# Designing a minibinder against a bacterial Lcl C-terminal domain

The target was a bacterial Lcl C-terminal domain-containing protein.

Target sequence: MPASTRFIVLTNMSSAAVLDRETGLVWEQSPDGVDQYDLPNAHNHCNQLTTGGRLGWRLPTVQELGSLVDPTQSLPALPSGNPFINVQSGDYWSATTSGFSASQAWYVGFDYGYVNYAGEGSHRYAWCVRSGKGVDVQ

Starting minibinder: MIKEIELENSNNVLVKVLDYLMERYDGEEIKSLSMRYLKEDGNGKKEYKVEVEIGNEIEKYIVRA

Structure prediction before any mutation:
């Protein structure tokens, strides 16, 4: 699905959120491009958002975050023509723990579209997501 | 030692590769995954080099999707 039809900027959320029609998820249009967070604070940052006048924001799973990666693109590895802004060509936390240790979580590198994990005390960007259930695109 | 797989053509190729590897290596520690686009073949399939770190070893794949 081309980005122009895949991603819908939600005017009913003050154009601060994007519906991804391929997954039904709603993402921040402009994730924080300035601050990086350790893992607990990345969770807290997302859980406290009221972006678009809505609650229910959270750190994405590694699968959810990886669904935004276009491996044919780089710097950042996002689909051409996407409507996101302030996305850094760097590492973004997921909520998915390594399964080996609860103090480690997967992250996605949006410079080239790779997956790795790190200890919870290291600092990475946070891109918050929420369910699209109950979101009217009108 | 490069394994070759074909996956369903999708905008979510990284996710499909990750899901495939998580199932294939169930019970093992996947430490990292990298994917690099190589080329498009004559049938419109894209070809990717994938490296996955399992324990202390690197497994290499050519993925077509």
């Amino acid at each position: 699905m081309p980005a122009s039809t895949r991603f819908i900027v939600l005017t009913n959320m003050s154009s601060a959120a994007v519906l991804d029609r391929e997954t039904g998820l709603v993402w921040e249009q402009s994730p924080d491009g300035v601050d990086q967070y350790d893992l607990p604070n990345a969770h807290n940052h997302c859980n406290q958002l009221t972006t678009g006048g809505r609650l229910g924001w959270r750190l994405p799973t590694v699968q959810e975050l990886g669904s935004l990666v276009d491996p044919t693109q780089s710097l950042p590895a996002l689909p051409s023509g996407n409507p996101f802004i302030n996305v850094q060509s760097g590492d973004y936390w997921s909520a998915t723990t390594s399964g080996f240790s609860a103090s480690q979580a997967w992250y996605v590198g949006f410079d080239y579209g790779y997956v790795n994990y790190a200890g919870e005390g290291s600092h990475r960007y946070a891109w918050c997501v929420r369910s699209g259930k109950g979101v009217d695109v009108q | 030692m490069i394994k070759e797989i074909e996956l369903e053509n999708s905008n979510n190729v990284l996710v499909k590769v990750l899901d495939y590897l998580m199932e294939r290596y169930d019970g093992e520690e996947i430490k990292s995954l990298s994917m690099r686009y190589l080329k498009e073949d004559g049938n419109g399939k894209k070809e990717y080099k994938v490296e996955v770190e399992i324990g202390n070893e690197i497994e290499k794949y050519i993925v077509r999707a």

Every structure and binding outcome here was a model prediction, and experiments might show something different.

## 1. M22->E

We began with M22->E in the binder's first helix, where the methionine only grazed target Q63. The variant was predicted to behave as a severely compromised binder, so the starting design remained our reference. No convincing bound structure emerged. So faint a contact hardly explained the loss, though a charge may have been unwelcome where a greasy side chain had been.

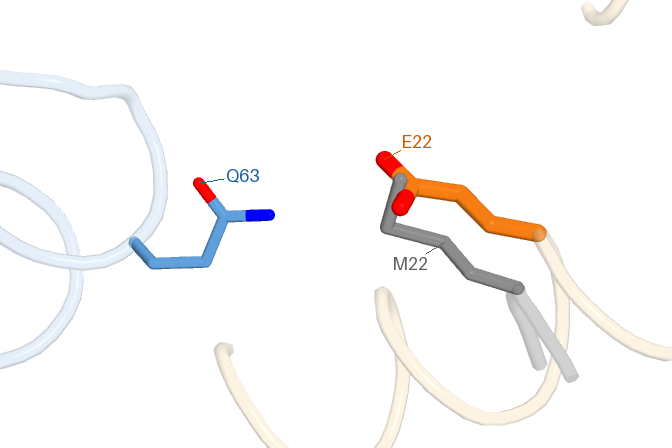
M22->E near target Q63, with the old side chain gray, the new one orange and target residues blue. Dashes in these pictures mark polar contacts in a single prediction; the text goes by what most predictions agree on, which may be fewer bonds.

## 2. N11->E, L14->I, S32->R

In the binder, loop residue N11 hydrogen-bonded to target E22, helical L14 packed against target V69 and V115, and S32, in the second strand, touched target N116. Benchmarked against the reference, this design ranked lower for predicted binding. Its placement was uncertain. A glutamate facing target E22 could have been repelled, but any of the three mutations might have contributed.

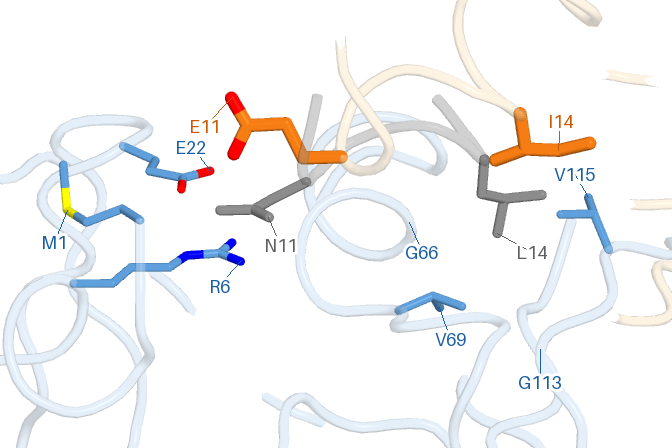
L14->I and N11->E overlaid on the reference pose, near target E22, V69 and V115.

## 3. N11->L, L14->N, S34->M

Here binder N11 and L14, the partners of target E22, V69 and V115, changed along with strand residue S34, which brushed target Y114. These mutations made predicted binding weaker, and left no reliable pose. Leucine could not supply the side-chain hydrogen bond at 11, and asparagine at 14 offered a polar amide to two valines. Both were plausible costs.

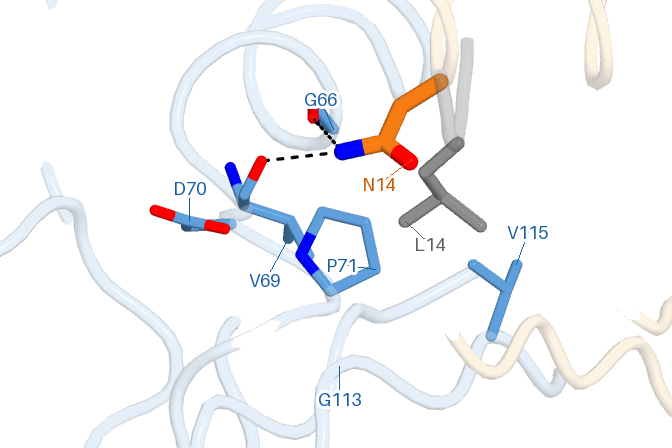
L14->N among target residues including G66, V69 and V115.

## 4. E28->Y

Binder E28 sat in the loop before the second strand, with no consistent target contact. If I had to sum up the prediction for E28->Y in a word, it'd be neutral. The tyrosine just reached target F100, probably too lightly for the rings to gain anything from each other.

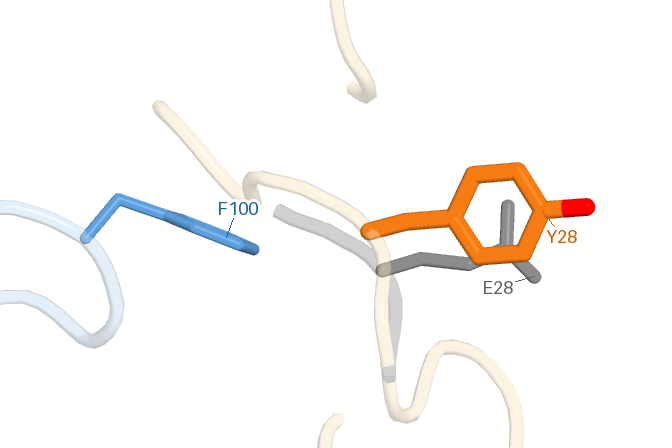
E28->Y beside target F100.

## 5. K31->R

Binder K31, in the second strand, lay against target Y117. Variant K31->R behaved in the model as a binder about equivalent to the reference, and was not kept. Arginine met the same tyrosine. Both side chains are long and positively charged, so presumably either could lie along an aromatic ring.

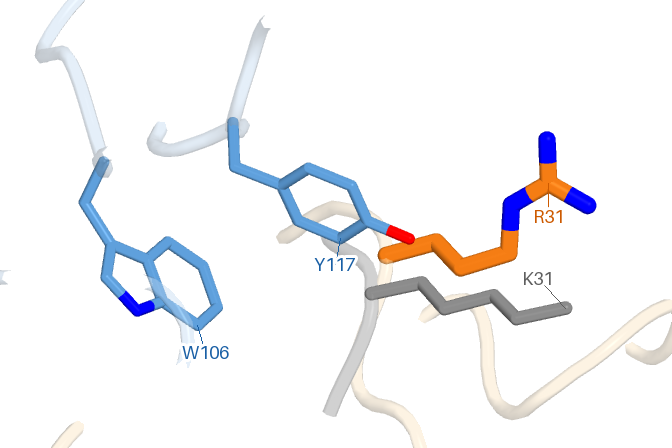
K31->R with target W106 and Y117.

## 6. D19->E, M22->R, Y48->W

The binder's helical D19 and M22 both skimmed target Q63, while Y48, in the third strand, rested on target P71. Against the reference, this design ranked far lower for predicted binding. It had no dependable pose. Once again a charge at 22 accompanied a large loss, although the longer acid or bulkier ring could also have mattered.

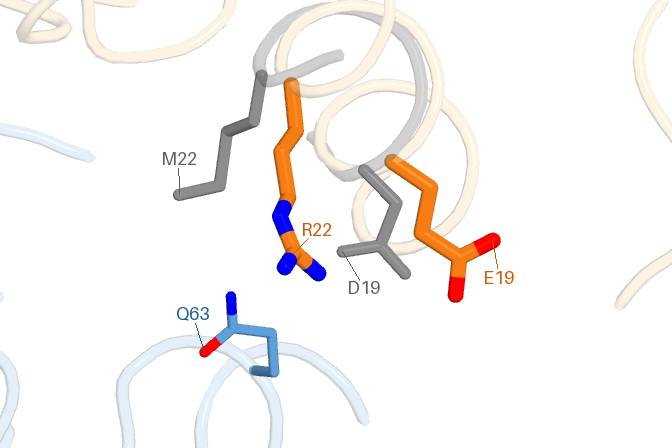
M22->R and D19->E overlaid on the reference pose, near target Q63.

## 7. L14->F, L18->F, K31->R

On the binder's helix, L14 contacted target V69 and V115, and L18 contacted target V62. Strand residue K31 lay on target Y117. Together, the three mutations made predicted binding much stronger, and this design became the reference.

Binder F14 kept both valines and added target G66, G113 and Y114, while F18 reached target V115 as well as V62. R31 stayed on Y117. Elsewhere, binder M35 gained a backbone hydrogen bond to target G113 and binder R36 settled against target Y112, although binder I30 loosened from target W106.

Why might this have helped? Glycines have no side chain, so they leave room for a flat ring, and the phenylalanines probably filled space the leucines had left empty. Since K31->R alone had been neutral, I suspected the rings, but could not divide the credit between them.

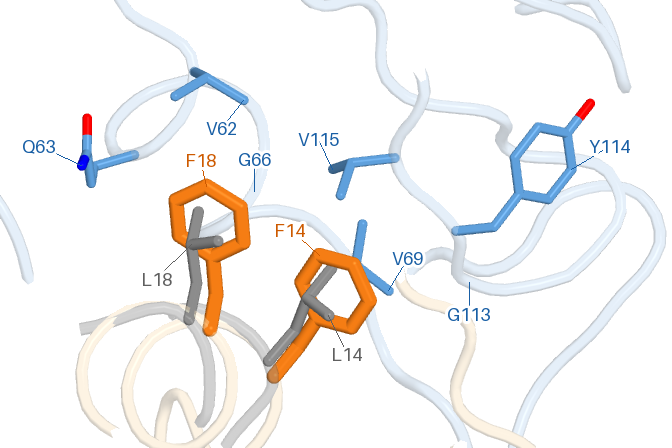
L14->F and L18->F against target V62, G66, V69, G113, Y114 and V115.

## 8. E29->K, R31->K, Y37->L

Binder loop residue E29 touched target F100 and hydrogen-bonded to target Y117. Along the strand, R31 lay on Y117 and Y37 on target T72. In a word, the prediction was neutral, so the reference stood.

K29 lost the hydrogen bond but contacted target G99 and F100, and K31 touched F100 and Y117. L37 kept T72 and made a backbone hydrogen bond to target P71, while binder S34 packed against target Y114. Gains and losses may simply have cancelled.

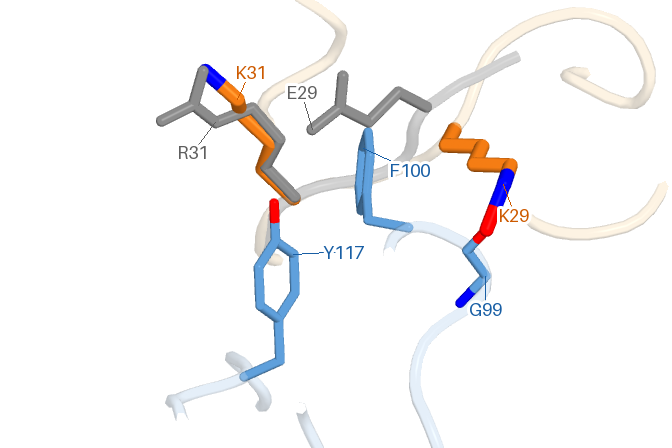
R31->K and E29->K near target G99, F100 and Y117.

## 9. V13->L, V15->L, R31->L

In the binder's helix, V13 touched target P71, and V15 nestled against target Q63, G66 and S67. Strand residue R31 lay on target Y117. The variant was predicted to behave as a compromised binder.

L13 lost P71 and L15 lost G66. L31 still touched Y117, but binder E29 no longer hydrogen-bonded to it. Notice that longer side chains reached less of the target, which suggested that compact valines fitted better, though the mutation at 31 could have shared the blame.

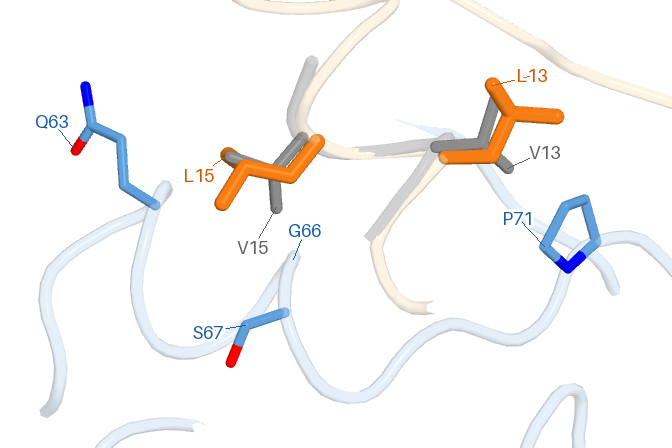
V15->L and V13->L near target Q63, G66, S67 and P71.

## 10. F14->Y, R31->S, S32->R

Binder F14 filled the patch around target G66, V69 and V115, while R31 and S32 met target Y117 and N116. Benchmarked against the reference, this design ranked far lower for predicted binding, with no trustworthy pose. Tyrosine may have buried a hydroxyl without a partner. However, serine also shortened the reach toward Y117, and S32->R had now appeared in two weaker designs.

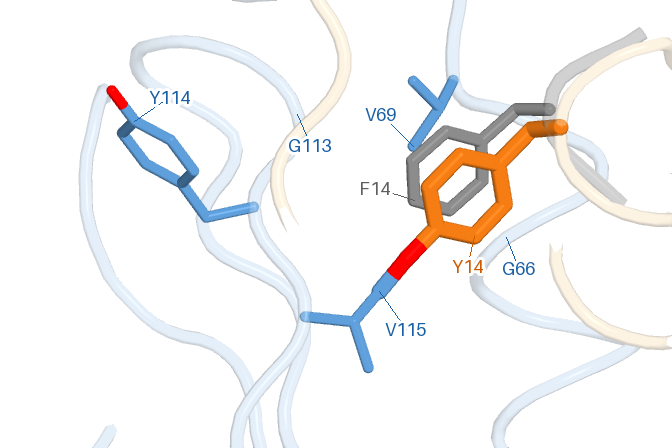
F14->Y among target G66, V69, G113, Y114 and V115.

## 11. F18->L, R31->E, S34->T

The binder's helical F18 covered target V62 and V115. In the strand, R31 lay on target Y117, and S34 skirted target Y112, G113 and Y114. These mutations made modelled binding weaker.

L18 and E31 kept the same partners, and T34 packed against Y112 and Y114, but binder E29 lost both F100 and Y117. Perhaps the new acid at 31 repelled it, or the smaller leucine filled its site less well.

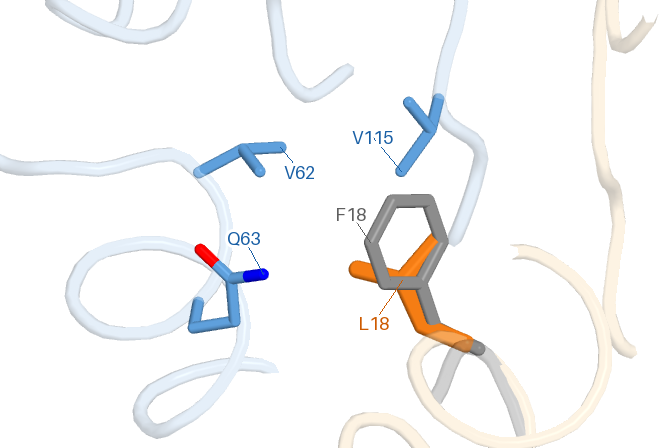
F18->L beside target V62, Q63 and V115.

## 12. V15->I, D19->A, L33->D

On the binder's helix, V15 sat against target Q63, G66 and S67, and D19 now hydrogen-bonded to Q63. In the strand, L33 shared a backbone hydrogen bond with target V115. Summed up briefly, the prediction was much worse.

No bound arrangement was credible. Alanine could not keep the bond to Q63, and isoleucine added bulk at 15. Aspartate, a poor strand former, may also have disturbed the backbone pairing.

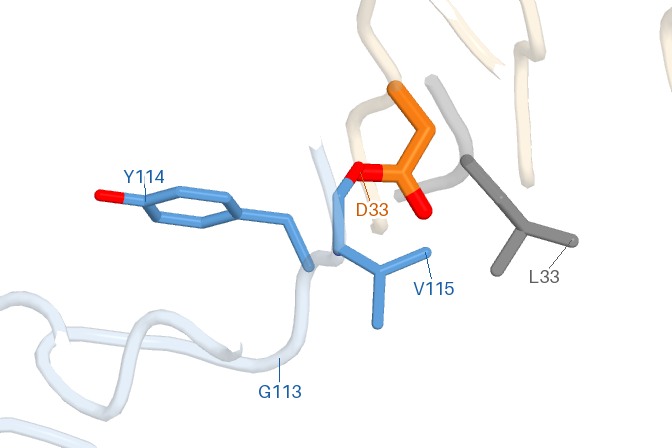
L33->D overlaid on the reference pose, beside target G113, Y114 and V115.

## 13. R31->K

This design returned binder R31, the strand residue on target Y117, to lysine. The variant was predicted to behave much like the reference, so arginine stayed. Lysine held the same contact, reinforcing the inference that the phenylalanines had driven the gain in design 7.

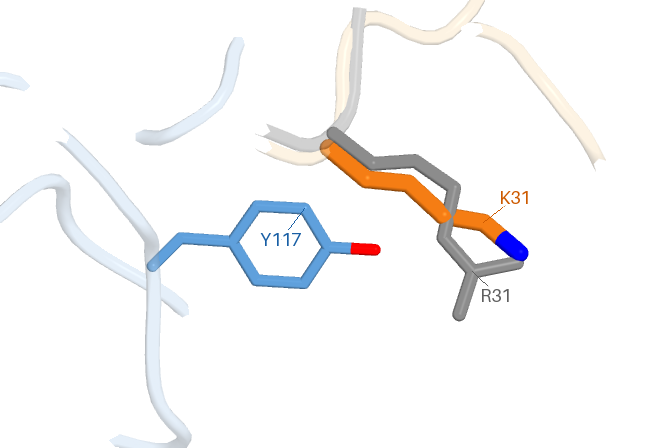
R31->K against target Y117.

## 14. M35->K

Binder M35, in the second strand, packed against target P71 and made a backbone hydrogen bond to target G113. Compared with the reference, M35->K ranked far lower for predicted binding. The model could not place it with confidence. Lysine has the same backbone groups, so the likely trouble was its charge, carried into a site suited to nonpolar packing.

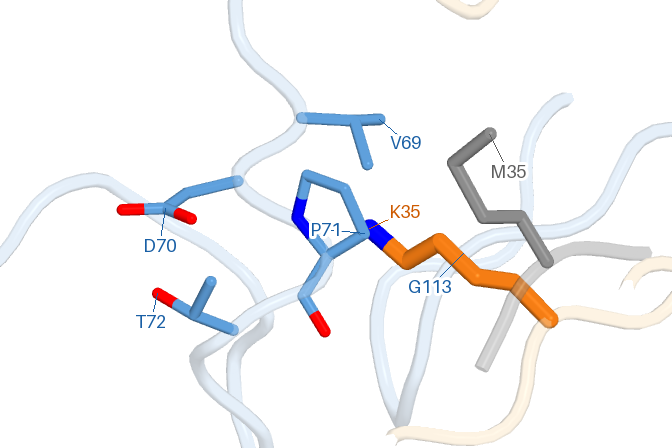
M35->K overlaid on the reference pose, near target V69, P71 and G113.

## 15. I30->L

Binder I30, in the loop before the second strand, made only glancing contact with target F100, W106 and Y117. I30->L made predicted binding stronger, and this design became the reference.

L30 packed against W106, and binder F18 now reached that tryptophan too. Leucine is the same size as isoleucine but branches farther from the backbone, which probably let these hydrophobic side chains fit together more closely.

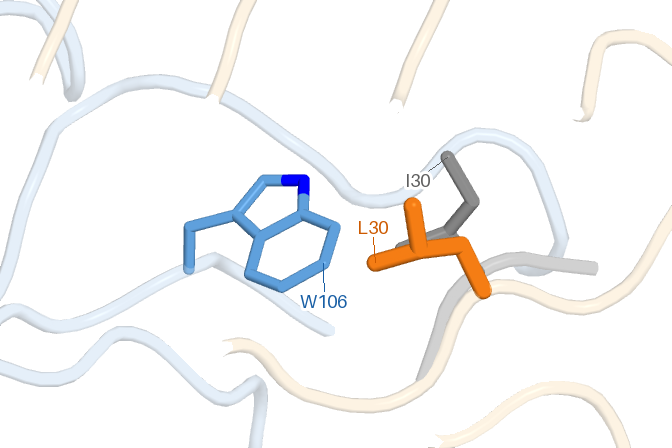
I30->L beside target W106.

## 16. E28->Y, R36->K, K49->F

Binder loop residue E28 brushed target F100, strand residue R36 lay against target Y112, and K49, in the third strand, had no regular target partner. If I had to give the prediction one word, it'd be worse.

Y28 packed against F100, K36 kept Y112, and F49 stayed off the target. The contacts did not explain the decline.

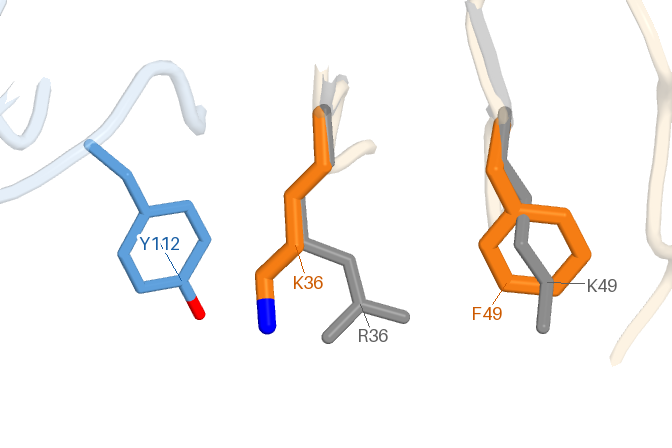
R36->K and K49->F, with target Y112.

## 17. V13->N, E29->L, Y48->K

Binder V13 and Y48 both touched target P71, from the helix and third strand respectively, while E29 met target F100 and hydrogen-bonded to Y117. The variant behaved in the model as a badly compromised binder, without a settled pose. Design 8 had tolerated losing the E29 bond, so I suspected the polar replacements around the proline, though neither was tested alone.

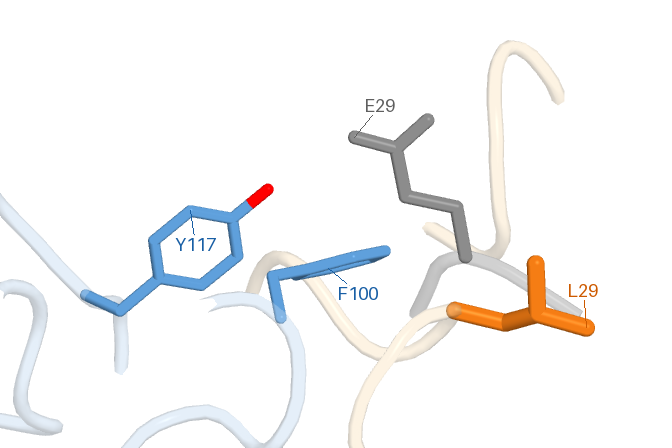
E29->L near target F100 and Y117.

## 18. E28->Y, L30->I, K39->E

In the binder's loop, E28 grazed target F100 and L30 packed against target W106. Strand residue K39 made no lasting target contact. Benchmarked against the reference, this design ranked lower for predicted binding.

Y28 still only skimmed F100, and E39 stayed clear. I30 touched W106, but binder F18 lost it. That mirrored design 15 and pointed toward position 30, although the other mutations may have contributed.

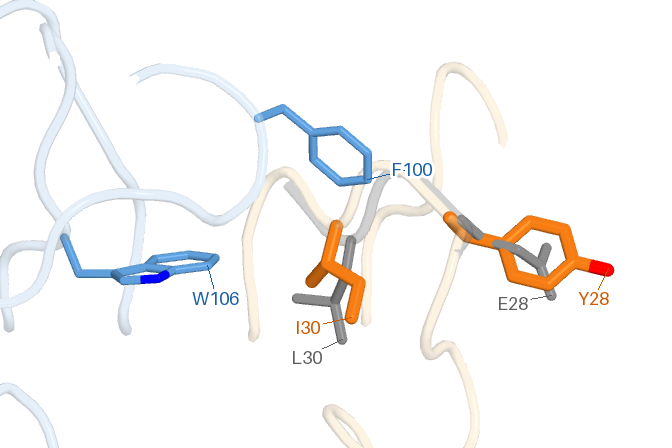
L30->I and E28->Y near target F100 and W106.

## What the predictions favored

The best design was number 15, carrying L14->F, L18->F, I30->L and K31->R. Its predicted binding was far better than the start's, and its interface was modelled with confidence.

Final sequence: MIKEIELENSNNVFVKVFDYLMERYDGEELRSLSMRYLKEDGNGKKEYKVEVEIGNEIEKYIVRA

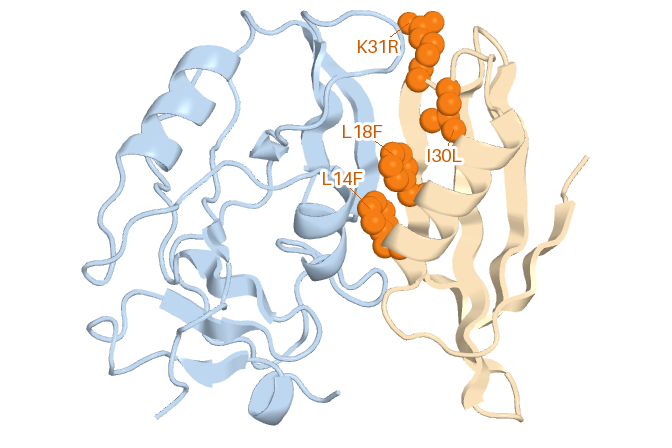
The whole final complex, with the target pale blue, the binder pale orange and side chains differing from the start as orange spheres.

So what did this target want? Above all, the predictions favored hydrophobic packing, with phenylalanines at binder positions 14 and 18 covering the surface around target V62, G66, V69 and V115. Leucine at 30 joined binder F18 and M22 on target W106. Compact valines appeared to suit 13 and 15, and binder V13, M35 and Y48 surrounded target P71.

The binder's second strand anchored itself through backbone hydrogen bonds from L33 and M35 to target V115 and G113. At 31, lysine and arginine served about equally against target Y117. Binder D19 and E29 added hydrogen bonds to target Q63 and Y117, though E29 seemed replaceable.

The clearest things to avoid were glutamate at binder position 22 and lysine at 35, each a large predicted loss on its own. Combined mutations argued more tentatively against polar groups at 13, 14, 33 and 48, extra bulk at 15, and arginine at 32. The predictions favored filling the central patch with well-shaped nonpolar side chains and keeping charges at its edge.